# Mutating a minibinder against UPF0235 protein A2731_00670

The target was UPF0235 protein A2731_00670, from the bacterial candidate phyla.

Target sequence: MTKDILIKVTPGASRDKIIEETENYLKIKIKATPTKGRANKALIKFLAEKYKIPASQIEIIKGLTSRNKLVRIYFI

Starting binder: QSIRFLEEALGLSPEETRRLLREFKRRFKRFLRRRGIDARAVSKDELFDLIFDFLFAAGGSRDYAIIAAYYANNLEELLAQ

Predicted structure:
Amino acid sequence: MTKDILIKVTPGASRDKIIEETENYLKIKIKATPTKGRANKALIKFLAEKYKIPASQIEIIKGLTSRNKLVRIYFI
Amino acid sequence: QSIRFLEEALGLSPEETRRLLREFKRRFKRFLRRRGIDARAVSKDELFDLIFDFLFAAGGSRDYAIIAAYYANNLEELLAQ
């Protein structure tokens, strides 16, 4: 079972937080990181904690270098 | 990511799904035209970002978010006639 979610990431926050959430769209602020790879890792960690699933069940499908992400979540 | 997956996600008949997809594509093309953007002249990464911009401009409804995610996986279909 998978779900694809559109996520807009805004860097530069003092801490991670959700700005807007609907069933299929999420707008979040992520604490700034020095590299895009670290920003993507921080996003996956945040989502793992939010959905209470292992990080291995979260994959960024599109937008690896963009603030706009398509994220696939494997719930089972 | 087939059309059947989209029909199931939307909870719509095949006919209703096709109608909503046509509406989405028409409104997306109008959105690009109003901004002076030629979809065939932009990169796939840019096109993906424009789908997000359009979704916001259209109000971010559940159905449109589902369709936007579908086309983000199937950018070639978004550009097809």
């Amino acid at each position: 079972m998978t779900k694809d979610i559109l996520i807009k990431v805004t860097p530069g926050a003092s801490r991670d937080k959700i700005i807007e959430e609907t069933e299929n769209y999420l707008k979040i602020k992520i604490k700034a990181t020095p590299t895009k790879g670290r920003a993507n890792k921080a996003l996956i960690k945040f989502l793992a904690e939010k959905y209470k699933i292992p990080a291995s069940q979260i994959e960024i499908i599109k937008g690896l270098t963009s603030r706009n992400k398509l994220v696939r979540i494997y719930f089972i | 990511q087939s059309i059947r997956f989209l029909e199931e996600a939307l909870g719509l008949s095949p006919e209703e799904t096709r109608r909503l997809l046509r509406e989405f594509k028409r409104r997306f093309k109008r959105f690009l035209r109003r901004r002076g953007i030629d979809a065939r002249a932009v990169s796939k990464d840019e096109l993906f970002d424009l789908i997000f911009d359009f979704l916001f401009a259209a109000g971010g409804s559940r159905d449109y978010a589902i369709i936007a995610a579908y086309y983000a996986n199937n950018l070639e279909e978004l550009l097809a006639q």

All structures and binding effects here were predicted rather than measured, and they may be mistaken.

## Phe52→Ser/Arg62→Leu

Once Phe52→Ser/Arg62→Leu was introduced, the binder was predicted to bind more weakly than the starting design. Phe52, on binder helix 3, had rested against target Leu6, Ile7 and Asn68, while Arg62, on helix 4, had formed a salt bridge with target Glu23. The mutant could not be placed reliably on the target. Serine offers little packing surface and leucine has no charge, so either mutation could have been responsible.

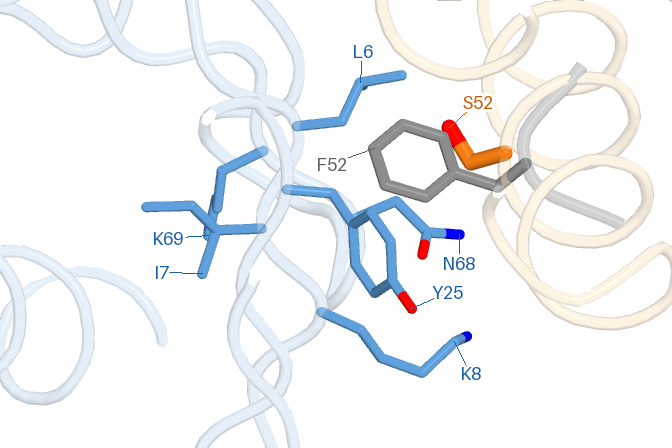
Binder Phe52→Ser, with the old side chain in gray, the new one in orange, and target residues including Leu6, Ile7 and Asn68 in blue. Each close-up shows one of several predicted models, with close polar atoms joined by dashes; only those that persist from model to model count as bonds in the text.

## Phe48→Ala/Asn73→Leu

With Phe48→Ala/Asn73→Leu, predicted binding fell far below that of the best design so far, still the starting sequence. The Phe48 ring on helix 3 had lain across target Lys62, Gly63, Asn68, Lys69 and Leu70, and Asn73 on helix 4 had hydrogen-bonded to target Asp4. No dependable complex emerged. The ring and the polar amide were removed together, so their costs could not be separated.

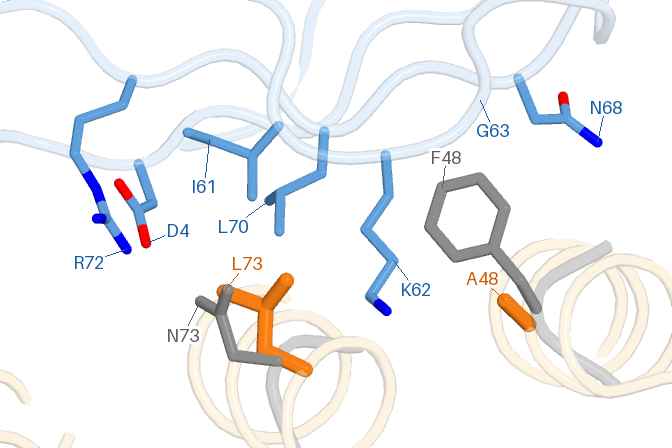
Binder Phe48→Ala/Asn73→Leu, overlaid on the earlier pose near target Asp4, Lys62, Asn68 and Leu70.

## Phe56→Asn

Versus the best design so far, Phe56→Asn bound far worse in the prediction. Phe56, on helix 3, had leaned on target Lys8 and Tyr25, and with asparagine the binder's placement became uncertain. An aromatic ring can cover both a tyrosine and the hydrocarbon stem of a lysine, which a short amide probably could not.

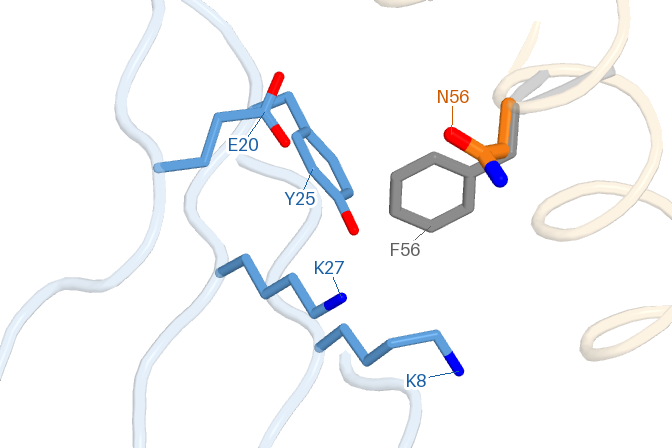
Binder Phe56→Asn, overlaid on the earlier pose near target Lys8 and Tyr25.

## Phe48→Glu

Once Phe48→Glu was introduced, modelled binding became far weaker, and no convincing bound arrangement remained. Target Lys62 and Lys69 might look like partners for an acid, but the ring had also touched target Gly63 and Leu70. A carboxylate there may have had to shed water without gaining a well-aligned salt bridge.

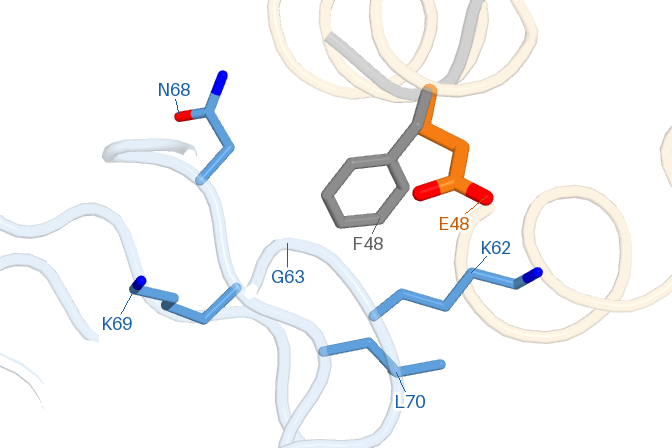
Binder Phe48→Glu, superimposed on the earlier pose beside target Lys62, Lys69 and Leu70.

## Leu55→Ala

With Leu55→Ala, the binder was expected to rank below the best design so far. Leu55, on helix 3, had only grazed target Leu6, and alanine made no consistent contact. Binder Ala69 also lost its contact with that leucine, suggesting that a marginal residue could influence how its neighbours sat.

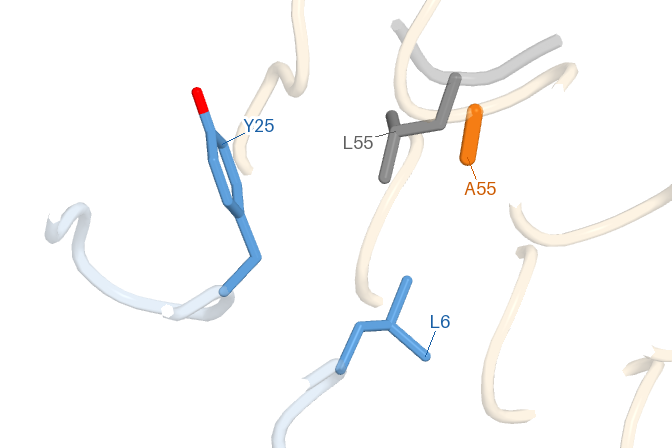
Binder Leu55→Ala beside target Leu6 and Tyr25.

## Asn73→Phe

Versus the best design so far, Asn73→Phe was computed to bind worse. The hydrogen bond to target Asp4 gave way to packing against target Ile61 and Leu70. The new hydrophobic contact apparently did not repay the loss of a polar partner for the aspartate.

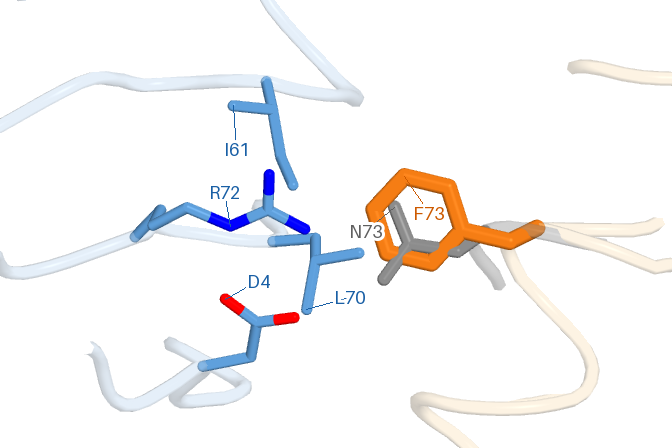
Binder Asn73→Phe among target Asp4, Ile61, Leu70 and Arg72.

## Phe48→Ile

Once Phe48→Ile was introduced, predicted binding weakened greatly, and the complex could not be modelled with confidence. Isoleucine is hydrophobic, but it is shorter than phenylalanine and branches close to the backbone. It probably could not span the surface from target Lys62 to Leu70 as the ring had.

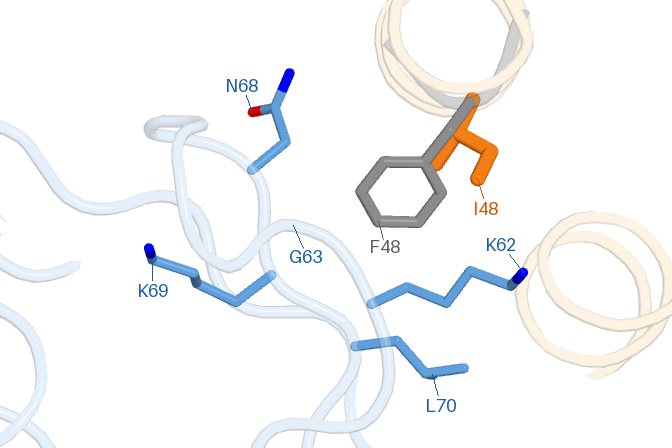
Binder Phe48→Ile, overlaid on the earlier pose near target Lys62, Asn68 and Leu70.

## Phe48→Leu

With Phe48→Leu, the binder ranked below the best design so far in predicted binding. Leucine still touched target Lys62 but lost Gly63, Asn68, Lys69 and Leu70. The penalty was milder than isoleucine's, perhaps because leucine branches at the same carbon as phenylalanine and mimics its shape better.

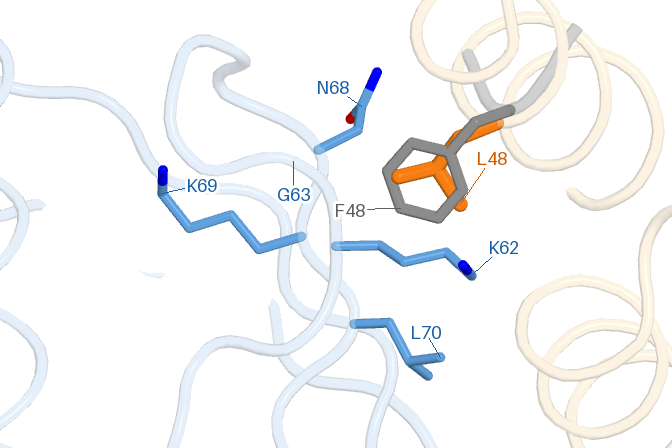
Binder Phe48→Leu beside target Lys62, Gly63 and Asn68.

## Phe48→Val

Versus the best design so far, Phe48→Val was predicted to bind far worse. The binder had no well-defined position on the target. Valine lacks the reach to cover target Lys62, Gly63 and Leu70 together, and nothing else in this sequence seemed to make up the difference.

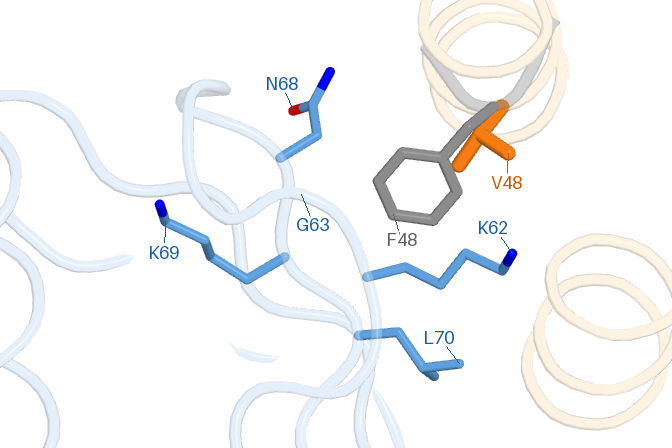
Binder Phe48→Val, superimposed on the earlier pose near target Lys62, Gly63 and Leu70.

## Phe52→Tyr/Ile66→Leu

Once Phe52→Tyr/Ile66→Leu was introduced, computed binding became weaker. Tyrosine kept the packing against target Leu6, Ile7 and Asn68 and added hydrogen bonds to the backbone of target Ile7 and Lys69. On helix 4, Leu66 touched target Asn24 as isoleucine had, while binder Gln1 gained hydrogen bonds to target Thr2 and Asp4.

These contacts did not explain the decline, and neither mutation was tested alone. In general, a new hydrogen bond need not be a net gain, since both partners give up bonds to water.

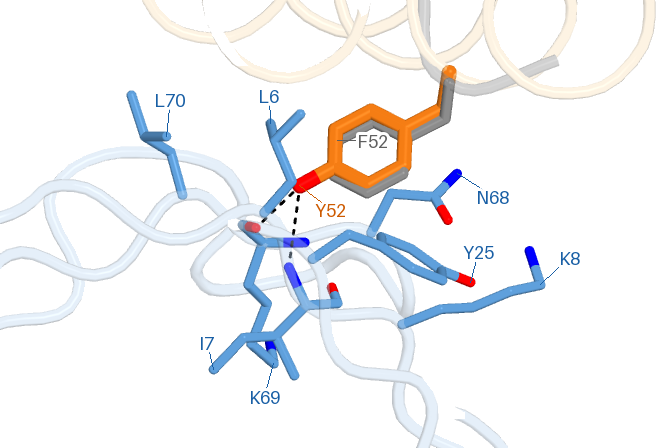
Binder Phe52→Tyr among target Leu6, Ile7, Asn68 and Lys69.

## Phe48→Asp

With Phe48→Asp, expected binding dropped far below that of the best design so far, and no trustworthy pose was found. As with glutamate, a charge was probably a poor substitute for the broad ring that had covered target Gly63 and Leu70, despite the lysines nearby.

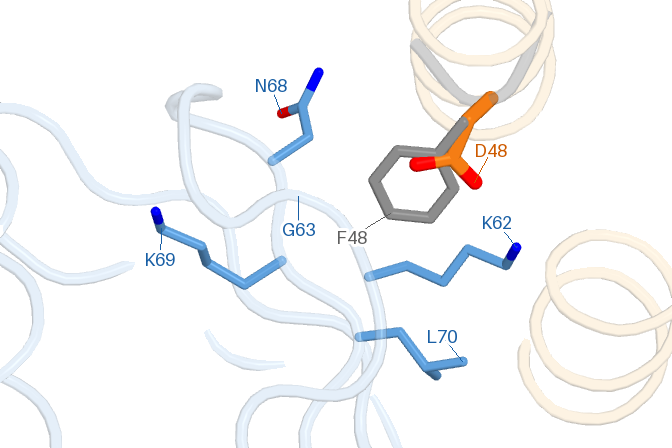
Binder Phe48→Asp, overlaid on the earlier pose near target Lys62, Gly63 and Lys69.

## Ala72→Ile

Versus the best design so far, still the starting sequence, Ala72→Ile was predicted to bind better. Ala72, on helix 4, had scarcely reached target Lys62 and Leu70, whereas isoleucine settled against Leu70. The larger aliphatic side chain probably filled spare room beside a hydrophobic partner. This mutation was carried forward.

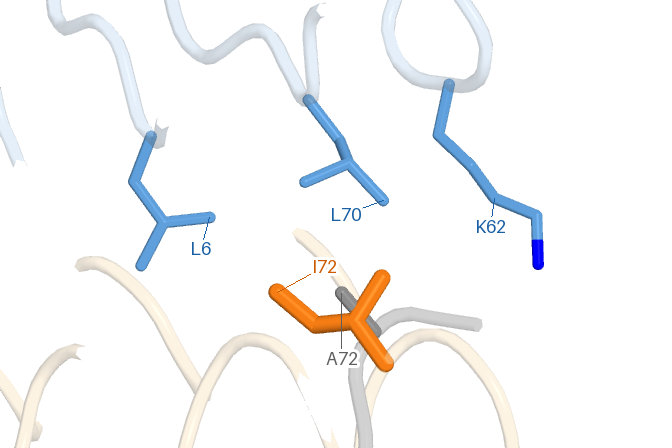
Binder Ala72→Ile beside target Leu6, Lys62 and Leu70.

## Ala69→Val

Once Ala69→Val was introduced into the Ile72 design, modelled binding became neither appreciably tighter nor weaker. Valine on helix 4 met target Leu6 as alanine had, and binder Gln1 gained a hydrogen bond to target Asp4. The extra methyl groups seemed to be tolerated but found no new partner, and alanine was retained.

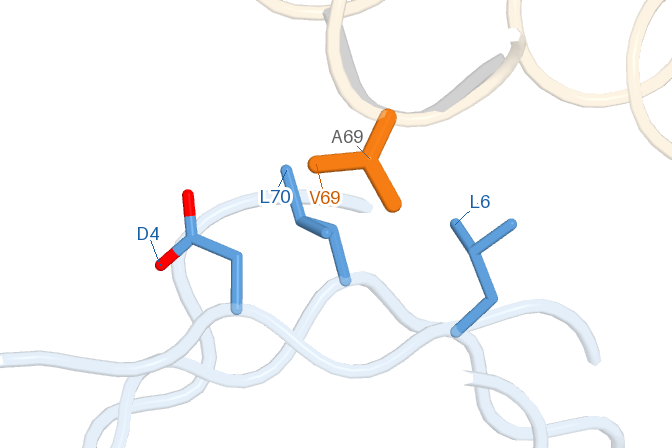
Binder Ala69→Val near target Asp4, Leu6 and Leu70.

## Phe52→Val

With Phe52→Val, the binder was predicted to rank below the best design so far. In that design Phe52 had contacted target Leu6, Asn68 and Lys69, but valine reached only Asn68. Target Leu6 also lost binder Ala69 while picking up binder Ile72. That rearrangement apparently could not replace the ring's coverage.

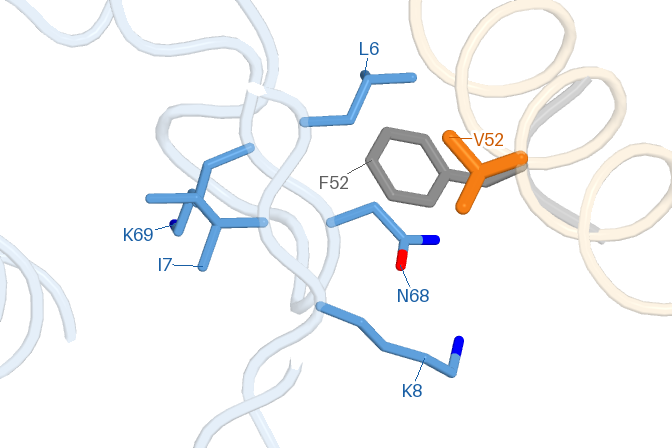
Binder Phe52→Val near target Leu6, Asn68 and Lys69.

## Asp49→Thr/Gly60→Phe

Versus the best design so far, Asp49→Thr/Gly60→Phe was computed to bind far worse, with no reliable placement. Asp49, on helix 3, had hydrogen-bonded to target Ser66 and Asn68, and Gly60, in a binder loop, had brushed target Tyr25. Threonine may have broken those bonds, or phenylalanine may have strained a loop that needed glycine's flexibility. The design could not distinguish these explanations.

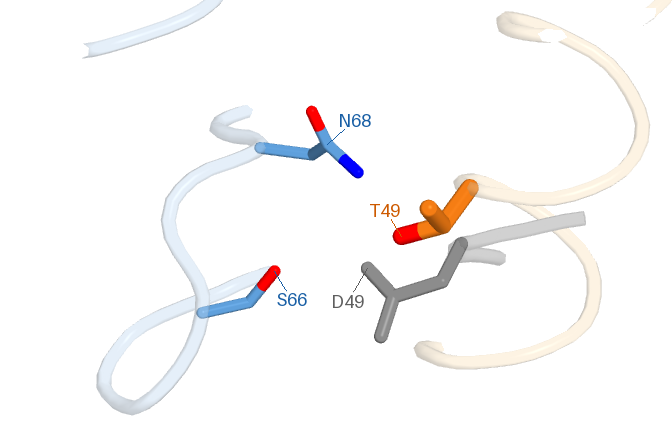
Binder Asp49→Thr, overlaid on the earlier pose beside target Ser66 and Asn68.

## Lys44→Glu/Phe48→Val

Once Lys44→Glu/Phe48→Val was introduced, predicted binding became far tighter. Lys44, on helix 3, had made no lasting contact, but glutamate lay against target Lys62. Val48 kept only target Asn68 from the ring's former patch. Meanwhile, binder Asp45 gained packing against target Gly63 and hydrogen bonds to the backbone of target Gly63 and Thr65, and binder Phe56 lost target Lys8.

Valine alone had fared very badly, so context mattered. Possibly glutamate suited the positive charge of target Lys62 while the smaller valine let Asp45 approach the target loop. However, Lys44→Glu was never tried alone, and the earlier valine design also lacked Ile72, so no single mutation could take the credit. Both new mutations were carried forward alongside Ile72.

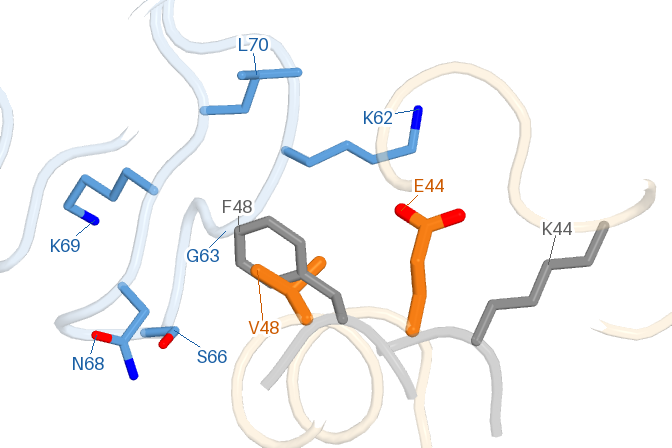
Binder Lys44→Glu/Phe48→Val near target Lys62, Gly63, Ser66 and Asn68.

## Ala65→Ile

With Ala65→Ile, the binder was expected to rank above the best design so far. Ala65, on helix 4, had made only glancing contact with target Leu6 and Asn24. Isoleucine packed against both and reached target Tyr25 too, probably occupying a gap between the leucine and the aromatic ring. This mutation was also kept.

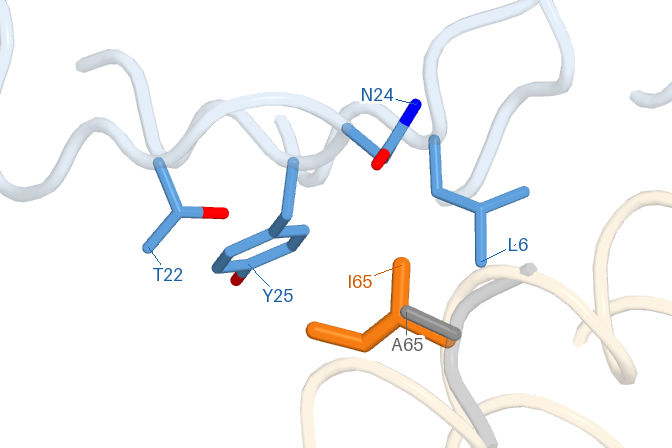
Binder Ala65→Ile among target Leu6, Thr22, Asn24 and Tyr25.

## Ile72→Phe

Versus the best design so far, Ile72→Phe bound far worse in the prediction. Phenylalanine touched target Lys62 and Leu70 as isoleucine had, but elsewhere on helix 4, Ile66 lost target Asn24 and Ala69 lost target Leu6. The ring may have been too bulky, levering the helix away from its other partners.

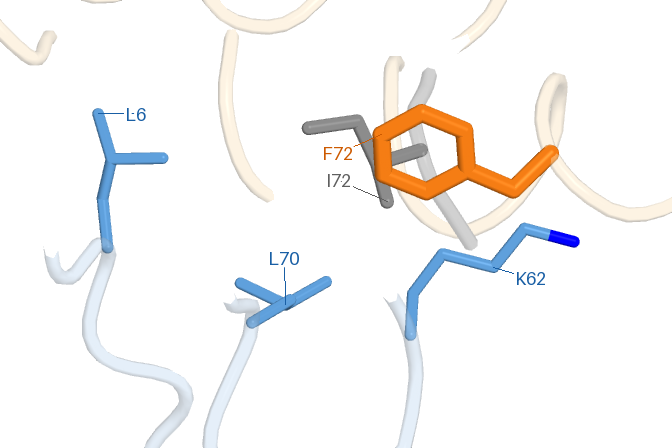
Binder Ile72→Phe beside target Leu6, Lys62 and Leu70.

## Asp45→Ser/Leu55→Trp

Once Asp45→Ser/Leu55→Trp was introduced, modelled binding became far weaker. Serine kept a hydrogen bond to target Thr65 but lost aspartate's bonds to the backbone of target Gly63 and Thr65. Trp55 lay against target Tyr25, whereas leucine had skimmed target Leu6. Binder Asp49 and Asp53 gained salt bridges to target Arg67, binder Phe52 traded target Lys69 for Tyr25, and binder Ile65 lost target Asn24. A looser hold on the loop, displacement by tryptophan, or both may have outweighed the gains.

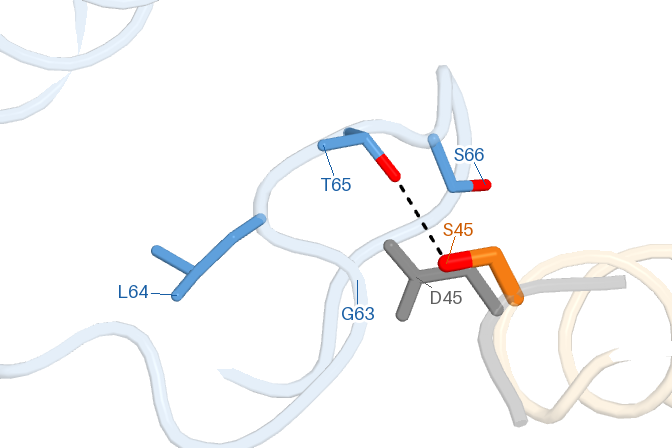
Binder Asp45→Ser beside target Gly63, Leu64, Thr65 and Ser66.

## What this target wants from a binder

The best design overall carried Lys44→Glu/Phe48→Val/Ala65→Ile/Ala72→Ile. It was predicted to bind far better than the starting design, and its interface was modelled with confidence.

Final binder: QSIRFLEEALGLSPEETRRLLREFKRRFKRFLRRRGIDARAVSEDELVDLIFDFLFAAGGSRDYIIIAAYYINNLEELLAQ

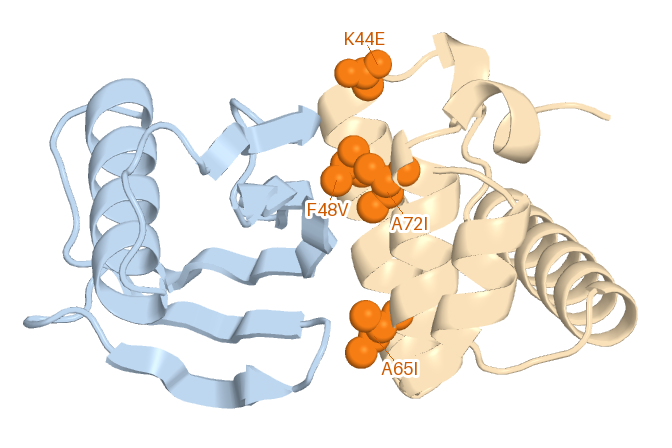
The final complex, with the target in pale blue, the binder in pale orange and the mutated side chains as orange spheres.

On binder helix 3, the predictions favored phenylalanine at position 52, against target Leu6 to Lys8, Asn68 and Lys69, and at position 56, against target Tyr25. They also favored an acidic group of residues facing the target from Lys62 to Asn68: Glu44 beside the lysine, with Asp45 and Asp49 accepting hydrogen bonds, although each was probed only in a double mutant. Position 48 depended on context. Phenylalanine beat every replacement tried in the starting sequence, and valine succeeded only in the company of Glu44 and Ile72.

On helix 4, the predictions favored isoleucine at position 65, against target Leu6, Asn24 and Tyr25, and at position 72, against target Lys62 and Leu70. Position 69 accepted alanine or valine. The best design also kept polar partners for the target's acids, with binder Arg62 at Glu23 and binder Asn73 at Asp4.

The changes to avoid, as modelled, were shrinking binder Phe52, Leu55 or Phe56, placing an acid at position 48, and putting phenylalanine at position 72 or 73. Added bulk was favored where it appeared to fill a gap while leaving the neighbouring contacts intact.